Side-chain chemistry at the interface of a minibinder and a C_GCAxxG_C_C family protein

A surface rich in charged and polar side chains is already well served by water, and a binder that covers it must compensate for the hydrogen bonds it displaces. The site considered here, on a C_GCAxxG_C_C family protein from Gammaproteobacteria, posed this problem: acidic, basic and neutral polar groups lay among a few leucines, on helices and the loops between them.

The target sequence was: MSNSQRSDDELSSADTEPQLAVQRFCNGCNCAQAVITSFADRYGVDTELAMRISSGLGGGVGRMGDICGTLSGAALVLGLQMGPKTSDDVSAKEATYNATRLLQERFMARHGSNRCKELLQKDLSIPAEYQEAKSLGLFKTQCPDYVETVVTLLNRILEESEHTE

The 64-residue minibinder began as: QKAAFLRQVADRTLERQLAYEPENKPNVVRRLLRQVRHYQEVGPDEITDEIVAYYREKVRELLF

Backbone model:
Amino acid sequence: MSNSQRSDDELSSADTEPQLAVQRFCNGCNCAQAVITSFADRYGVDTELAMRISSGLGGGVGRMGDICGTLSGAALVLGLQMGPKTSDDVSAKEATYNATRLLQERFMARHGSNRCKELLQKDLSIPAEYQEAKSLGLFKTQCPDYVETVVTLLNRILEESEHTE
Amino acid sequence: QKAAFLRQVADRTLERQLAYEPENKPNVVRRLLRQVRHYQEVGPDEITDEIVAYYREKVRELLF
């Protein structure tokens, strides 16, 4: 039904709505939790498990300002879709790495970086800068765009992987 | 100053979005206006009023 050249903004019936993930983020999930919990049901993953395993990925991995939590959450989703079930499944491992790399490349093309501190221009590992980011509203004005972008990119990449099986 | 920082964030975001999608100004405008809506919804204060005015000026510059 969908083809690989459809617009990133188009949704199909199989897609996860980006705004539902944004709502999860705005209602208390960190960026990684918002992404993984929005896809967990598709893979039979309990919501509580998804919340717990992704919790340390917020704030650019433990508030260190590193990889944006939306990208970390997306890597978990890609693992659920295409990841190896055994350590010797090299084909699945390489496919997962390639999809994760592609996701990050597309994200960086749109937003300029894949690291929280570079995206926000505030290093969350420094308490004063964390408080500045919070008081400036950066989490509420910038991070929702990253959630939306990642879910949009995920929908496309997951669809593409289904068509190449 | 916090307002100056937020203006620089908006400028950097706009520059990257236009470089990424130079012919898709409606999408860039939509993303800028989403930020305006969020600042308006979190409540008025000196910073949010100033940055909302700045973002609206940038939208007008894109359209004219």

Each mutant was made from, and compared with, the best design at that point, called the parent sequence. All structures and rankings were computed, so they describe the predicted quality of an interface and rest on no experiment.

The first mutant, Lys2→Glu + Glu21→Gln, ranked lower than the starting design. It reversed a charge in the binder's first helix and removed one from a loop. Neither design could be placed reliably on the target, so no contacts explained the difference.

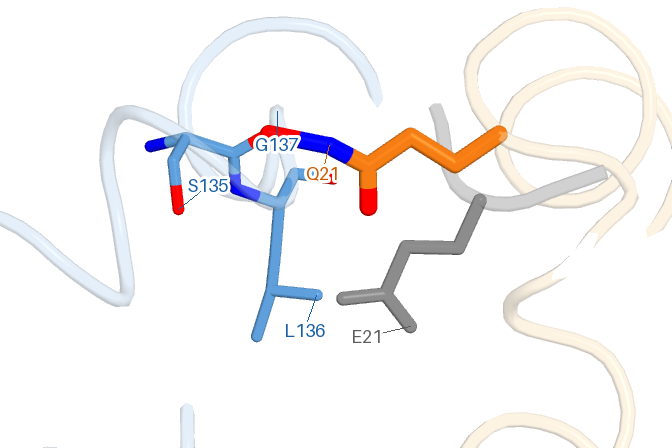
Glu21→Gln with target Ser135, Leu136 and Gly137, the old binder overlaid on the new pose; close-ups show the old side chain in gray, the new in orange and target residues in blue. Each close-up shows one of several predicted models, with close polar atoms joined by dashes; the discussion ignores those that don't recur across predictions.

Gln35→Lys + Glu50→Arg also ranked lower. These mutations made the binder's second and third helices more positive, but its position on the target remained uncertain.

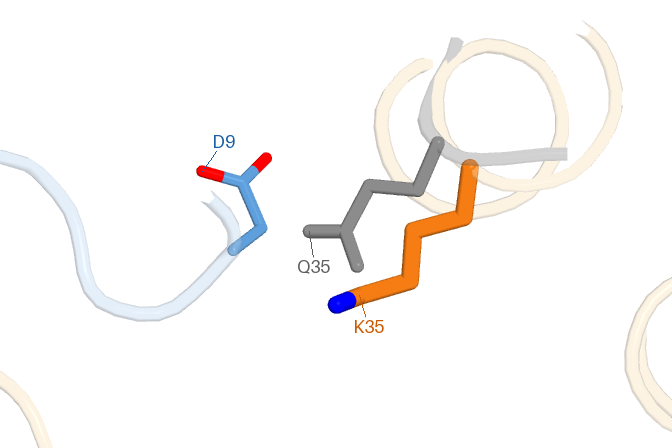
Gln35→Lys with target Asp9, the old binder overlaid on the new pose.

A lower rank followed Phe5→Trp as well. Enlarging this aromatic side chain in the first helix produced no dependable binding mode from which to read a cause.

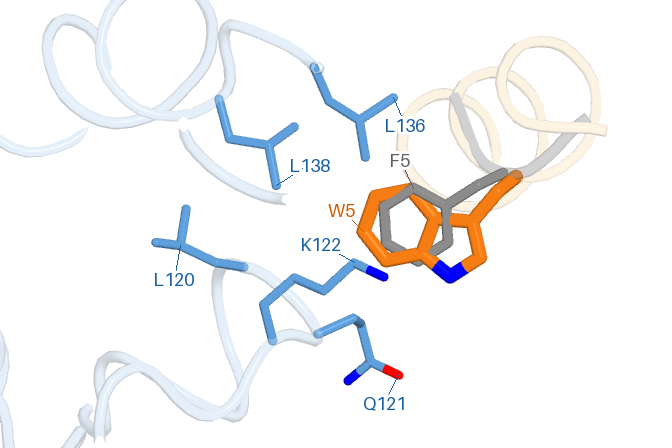
Phe5→Trp with target Leu120, Gln121, Lys122, Leu136 and Leu138.

With Arg12→Ser + Arg16→Thr, the design again ranked below the parent sequence. Two long, positive side chains on the first helix became short hydroxyl-bearing ones, and the complex stayed poorly defined.

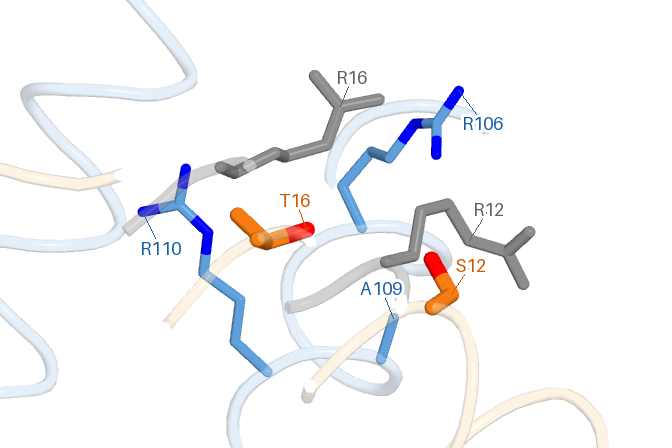
Arg12→Ser + Arg16→Thr with target Arg106, Ala109 and Arg110, the old binder overlaid on the new pose.

The mutant Glu21→Leu + Asn27→Tyr ranked lower too. It added hydrophobic surface to the binder's loop and second helix without settling the binder on the target, leaving the reason unknown.

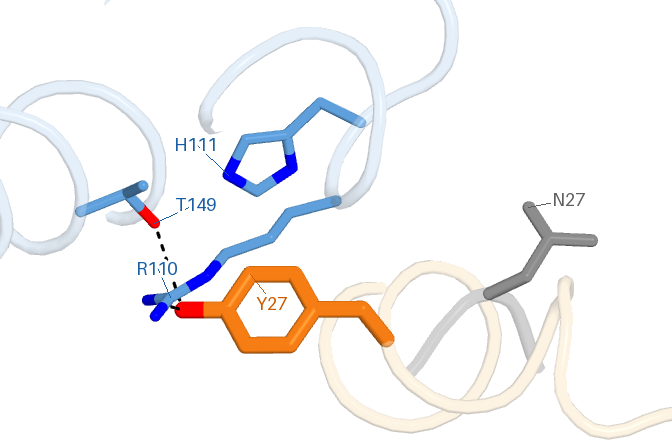
Asn27→Tyr with target Arg110, His111 and Thr149, the old binder overlaid on the new pose.

Thr13→Trp ranked far higher, and the binder now had a well-defined placement. The new tryptophan, in the first helix, lay against target Asp145 and formed a hydrogen bond to it. An indole offers a broad face and an NH donor at a reach that threonine lacks, so it probably helped by covering the target surface while still giving the carboxylate a partner. This mutant became the parent sequence.

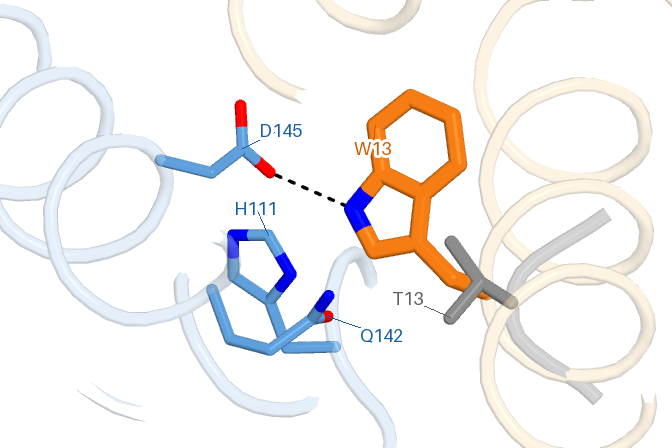
Thr13→Trp with target His111, Gln142 and Asp145.

On that background, Gln35→Glu ranked far lower. Binder Gln35 had been hydrogen-bonded to target Gln142, whereas the mutant could no longer be placed with confidence. Glutamate keeps the shape of glutamine but gives up its donor group and adds a negative charge, which was plausibly unwelcome near target Asp145.

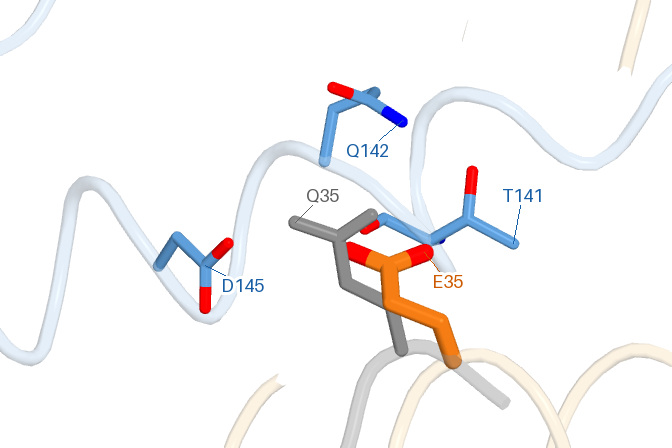
Gln35→Glu with target Thr141, Gln142 and Asp145.

Phe5→Val likewise ranked far below the parent sequence. The phenyl ring had rested against target Gln121, Lys122, Leu136 and Leu138, and with valine the defined binding mode disappeared. Valine was probably too short to span this partly hydrophobic patch. Size alone was unlikely to be the answer, since tryptophan had also ranked lower here, albeit in the starting background.

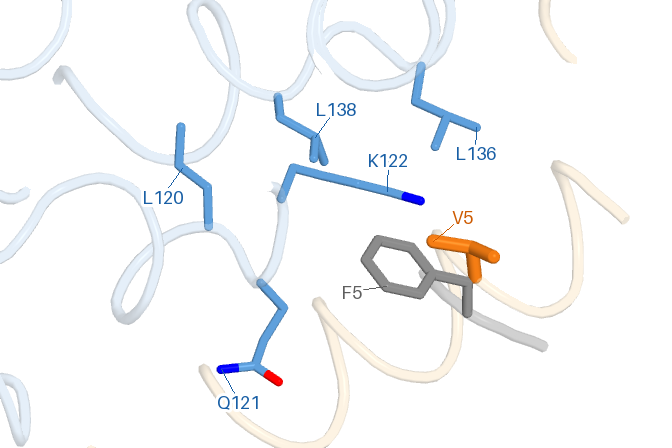
Phe5→Val with target Leu120, Gln121, Lys122, Leu136 and Leu138.

The rank fell steeply with Gln17→Tyr. In the parent sequence, binder Gln17 hydrogen-bonded to both the backbone and the side chain of target Arg110; the mutant had no trustworthy placement. A rigid, bulky phenol presumably could not reproduce the geometry of the flexible amide.

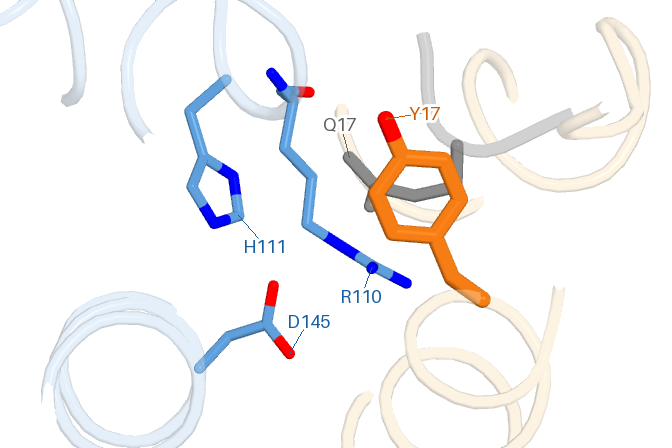
Gln17→Tyr with target Arg110, His111 and Asp145, the mutant overlaid on the earlier pose.

Val9→Arg + Pro44→Leu ranked higher. Binder Val9 had simply touched target Gln142. The arginine formed hydrogen bonds to the backbone of target Leu119 and Leu120 and to Gln121 and Gln142, while lying along Leu120. Such a long side chain, tipped with donors, suits a cluster of carbonyl oxygens. At binder loop position 44, leucine contacted target Leu136 as proline had.

Elsewhere, binder Arg16 gained contact with target Arg110, and binder His38 and Tyr39 gained hydrogen bonds to the target's Lys140 backbone and Gln142, respectively. Binder Phe5 lost contact with target Leu138, and binder Gln35 lost its bond to target Gln142. The contacts suggested a larger role for the arginine, but neither mutation was tested alone. Both were carried forward.

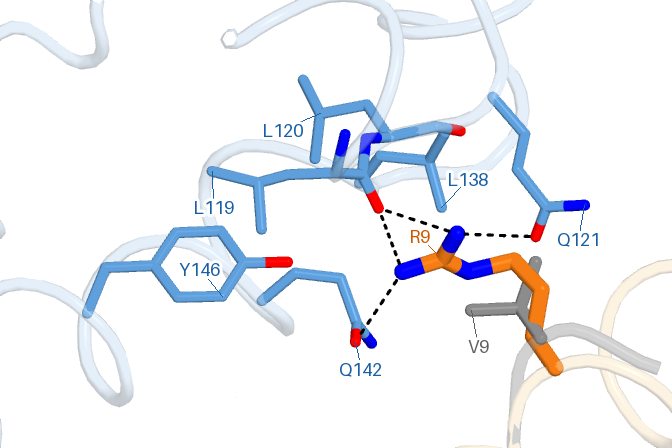
Val9→Arg with target Leu119, Leu120, Gln121 and Gln142.

Against this new parent sequence, Arg16→Lys + Arg30→Tyr ranked lower. Lysine at binder position 16 still met target His111 and Gly112 but no longer Arg110. At position 30, a salt bridge to target Glu148 gave way to a tyrosine that only grazed Gln19 and Glu148. Either the lost charge pair or the smaller footprint of lysine could have been responsible.

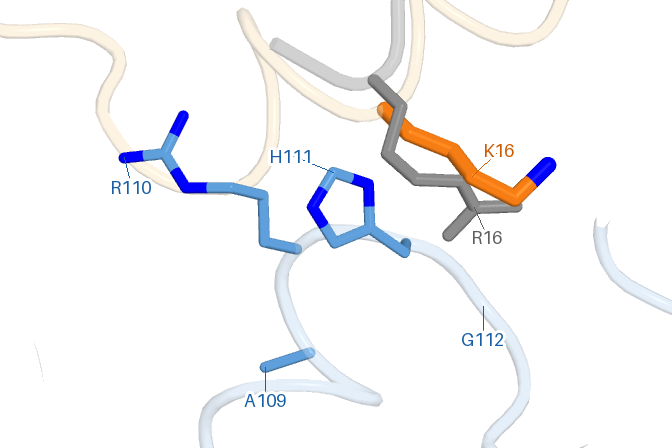
Arg16→Lys with target Ala109, Arg110, His111 and Gly112.

His38→Arg ranked higher than the parent sequence. The histidine, in the second helix, had hydrogen-bonded to the backbone of target Lys140 and touched Lys140, Thr141 and Pro144. Arginine gave up Lys140, kept Thr141 and Pro144, and formed salt bridges with target Asp145 and Glu148. Its length and dependable positive charge apparently suited this acidic pair better than the short, usually neutral imidazole.

Around it, binder Phe5 regained target Leu138, binder Arg34 met target Gln19, and binder Gln35 bonded to the target's Thr141 backbone. Binder Glu21 also escaped a close approach to the like-charged target Asp8. In exchange, binder Arg9 ceased to lie against target Gln142, and binder Gln17 lost its bond to the target's Arg110 backbone. The mutation joined the parent sequence.

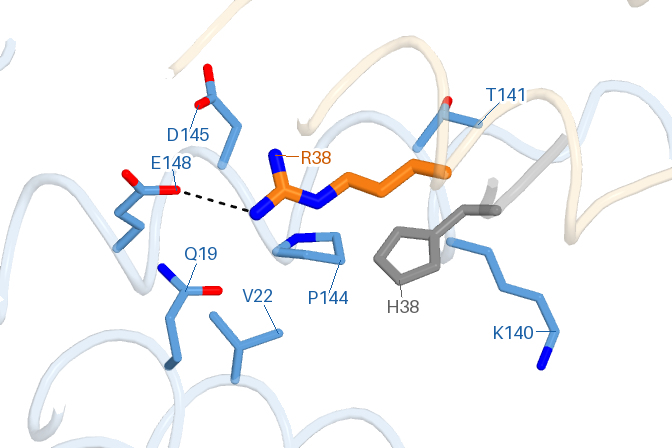
His38→Arg with target Lys140, Thr141, Pro144, Asp145 and Glu148.

The combination Glu21→Gln + Arg31→Leu ranked lower. Binder Glu21 had formed a salt bridge with target Arg110. Binder Arg31 had lain against that same arginine despite their like charges, while pairing with target Asp145 and Glu148 and hydrogen-bonding to Thr149. Both replacements merely brushed Arg110. Among other shifts, binder Arg34 gained a salt bridge to target Asp145, while binder Trp13 and Arg9 lost their hydrogen bonds to target Asp145 and Gln121, respectively. Relief of the repulsion seemingly did not repay the lost polar contacts, although the cost could not be divided between the mutations.

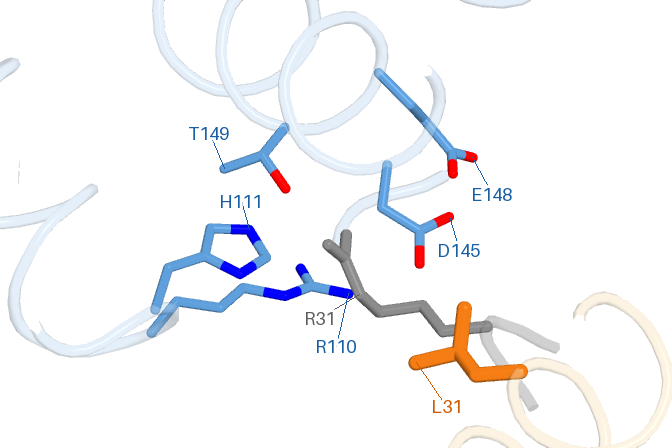
Arg31→Leu with target Arg110, Asp145, Glu148 and Thr149.

Gln35→His gave a lower rank. Histidine preserved the hydrogen bond to the backbone of target Thr141 and added contact with Asp145, and binder Gln17 recovered its bond to the target's Arg110 backbone. However, binder Arg38 lost its salt bridge to target Asp145, and binder Phe5 lost target Leu138. The ring may have crowded the aspartate in a way that the slimmer amide did not.

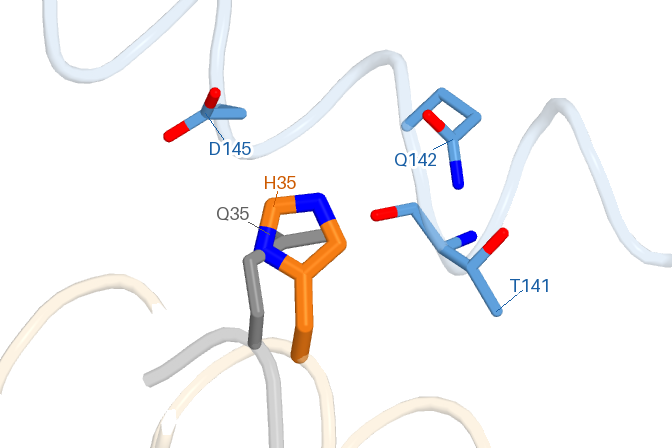
Gln35→His with target Thr141, Gln142 and Asp145.

Gln17→Glu ranked below the parent sequence. It turned a hydrogen bond to target Arg110 into a salt bridge, but binder Glu21 lost its own salt bridge to that residue. Binder Arg31 and Trp13 also stopped resting against target Arg110 and Asp145, respectively, although binder Arg9 settled back against target Gln142. The new carboxylate appeared to compete for an arginine that already had a partner. Together with the tyrosine result, this pointed to a preference for a neutral, flexible amide.

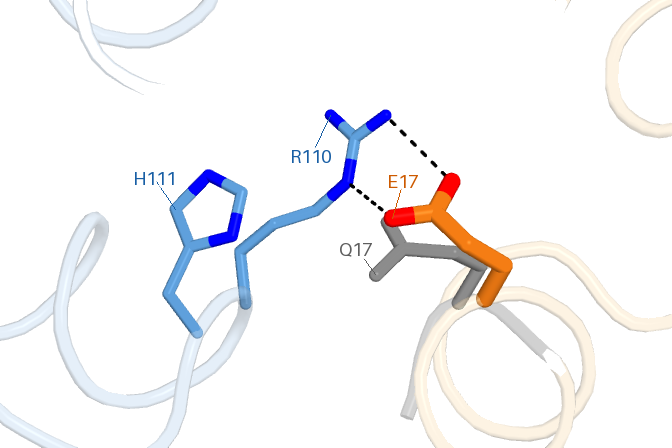
Gln17→Glu with target Arg110 and His111.

A far lower rank came with Lys2→Ala. The lysine had leaned on target Leu136, presumably through its methylene groups, whereas alanine kept no consistent contact. The binder shifted on the target, and its Arg31 lost the salt bridge to target Glu148. The lysine may have braced the end of the first helix, but its modest contact did not fully explain so large a drop.

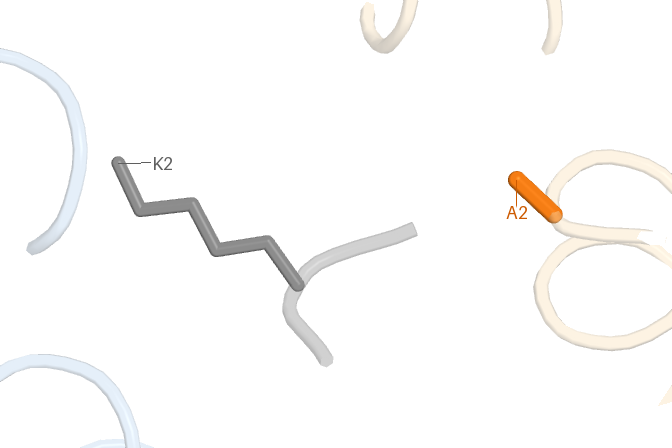
Lys2→Ala, the old binder overlaid on the new pose, with no target residue near enough to draw.

Tyr20→Gln + Gln35→Ser ranked far lower. Binder Tyr20 had covered target Ala109 and Arg110, and binder Gln35 had bonded to the target's Thr141 backbone; the mutant lacked a reliable placement. Glutamine offers no aromatic face, and serine was probably too short to reach the backbone, but the two effects were not separated.

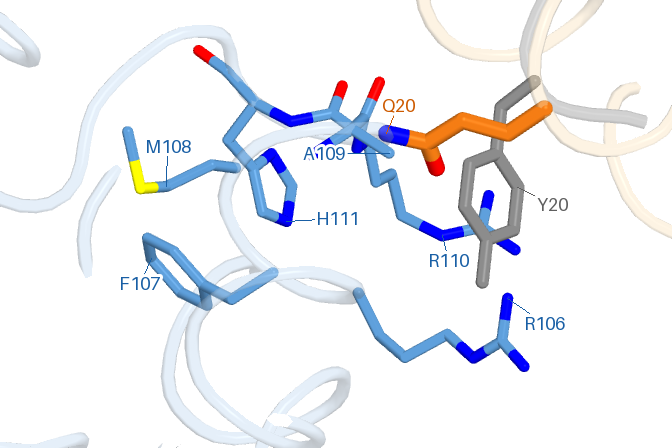
Tyr20→Gln with target Arg106, Ala109, Arg110 and His111, the mutant overlaid on the earlier pose.

The best design overall carried Val9→Arg + Thr13→Trp + His38→Arg + Pro44→Leu. It ranked far higher than the starting design, and its interface was predicted with confidence.

Its sequence was: QKAAFLRQRADRWLERQLAYEPENKPNVVRRLLRQVRRYQEVGLDEITDEIVAYYREKVRELLF

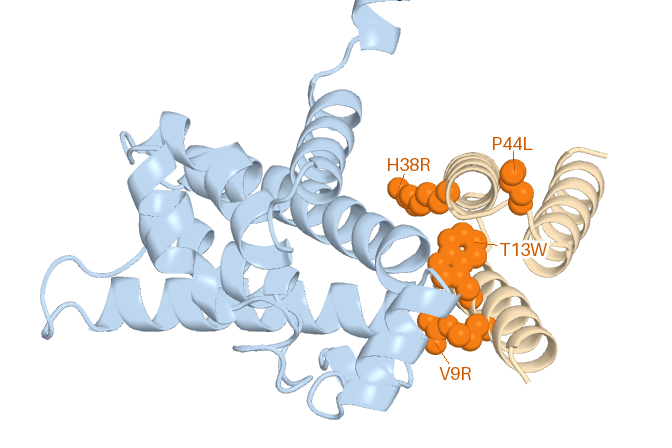
The final complex, with the target in pale blue, the binder in pale orange and the side chains that differ from the start as orange spheres.

Taken together, the predictions favored an interface carried by the binder's first two helices. On the first, the clearest preference was for tryptophan at position 13, covering and hydrogen-bonding to target Asp145. Phenylalanine at 5 suited the patch around target Leu136 and Leu138, supported by the long side chain of binder Lys2 and by binder Leu6, which was never varied. Arginine at 9 supplied donors to target Leu119 through Gln121 and to Gln142, although its benefit was seen only alongside leucine at 44. Around target Arg110, the favored arrangement was a neutral amide at binder position 17, an aromatic ring at 20 and a carboxylate at loop position 21, the latter two examined only in paired mutations.

On the second helix, the predictions favored arginines at 30, 31, 34 and 38 facing the acidic patch of target Asp145 and Glu148, with direct evidence strongest for 38. Glutamine was preferred at 35, while the unvaried binder Tyr39 and Val42 covered the region around target Thr141. The changes to avoid, for predicted binding, were shortening the side chains at 2 and 5, placing an acid or a ring at 17 or 35, and, on the evidence of paired mutations, trading the acid-facing arginines for uncharged residues.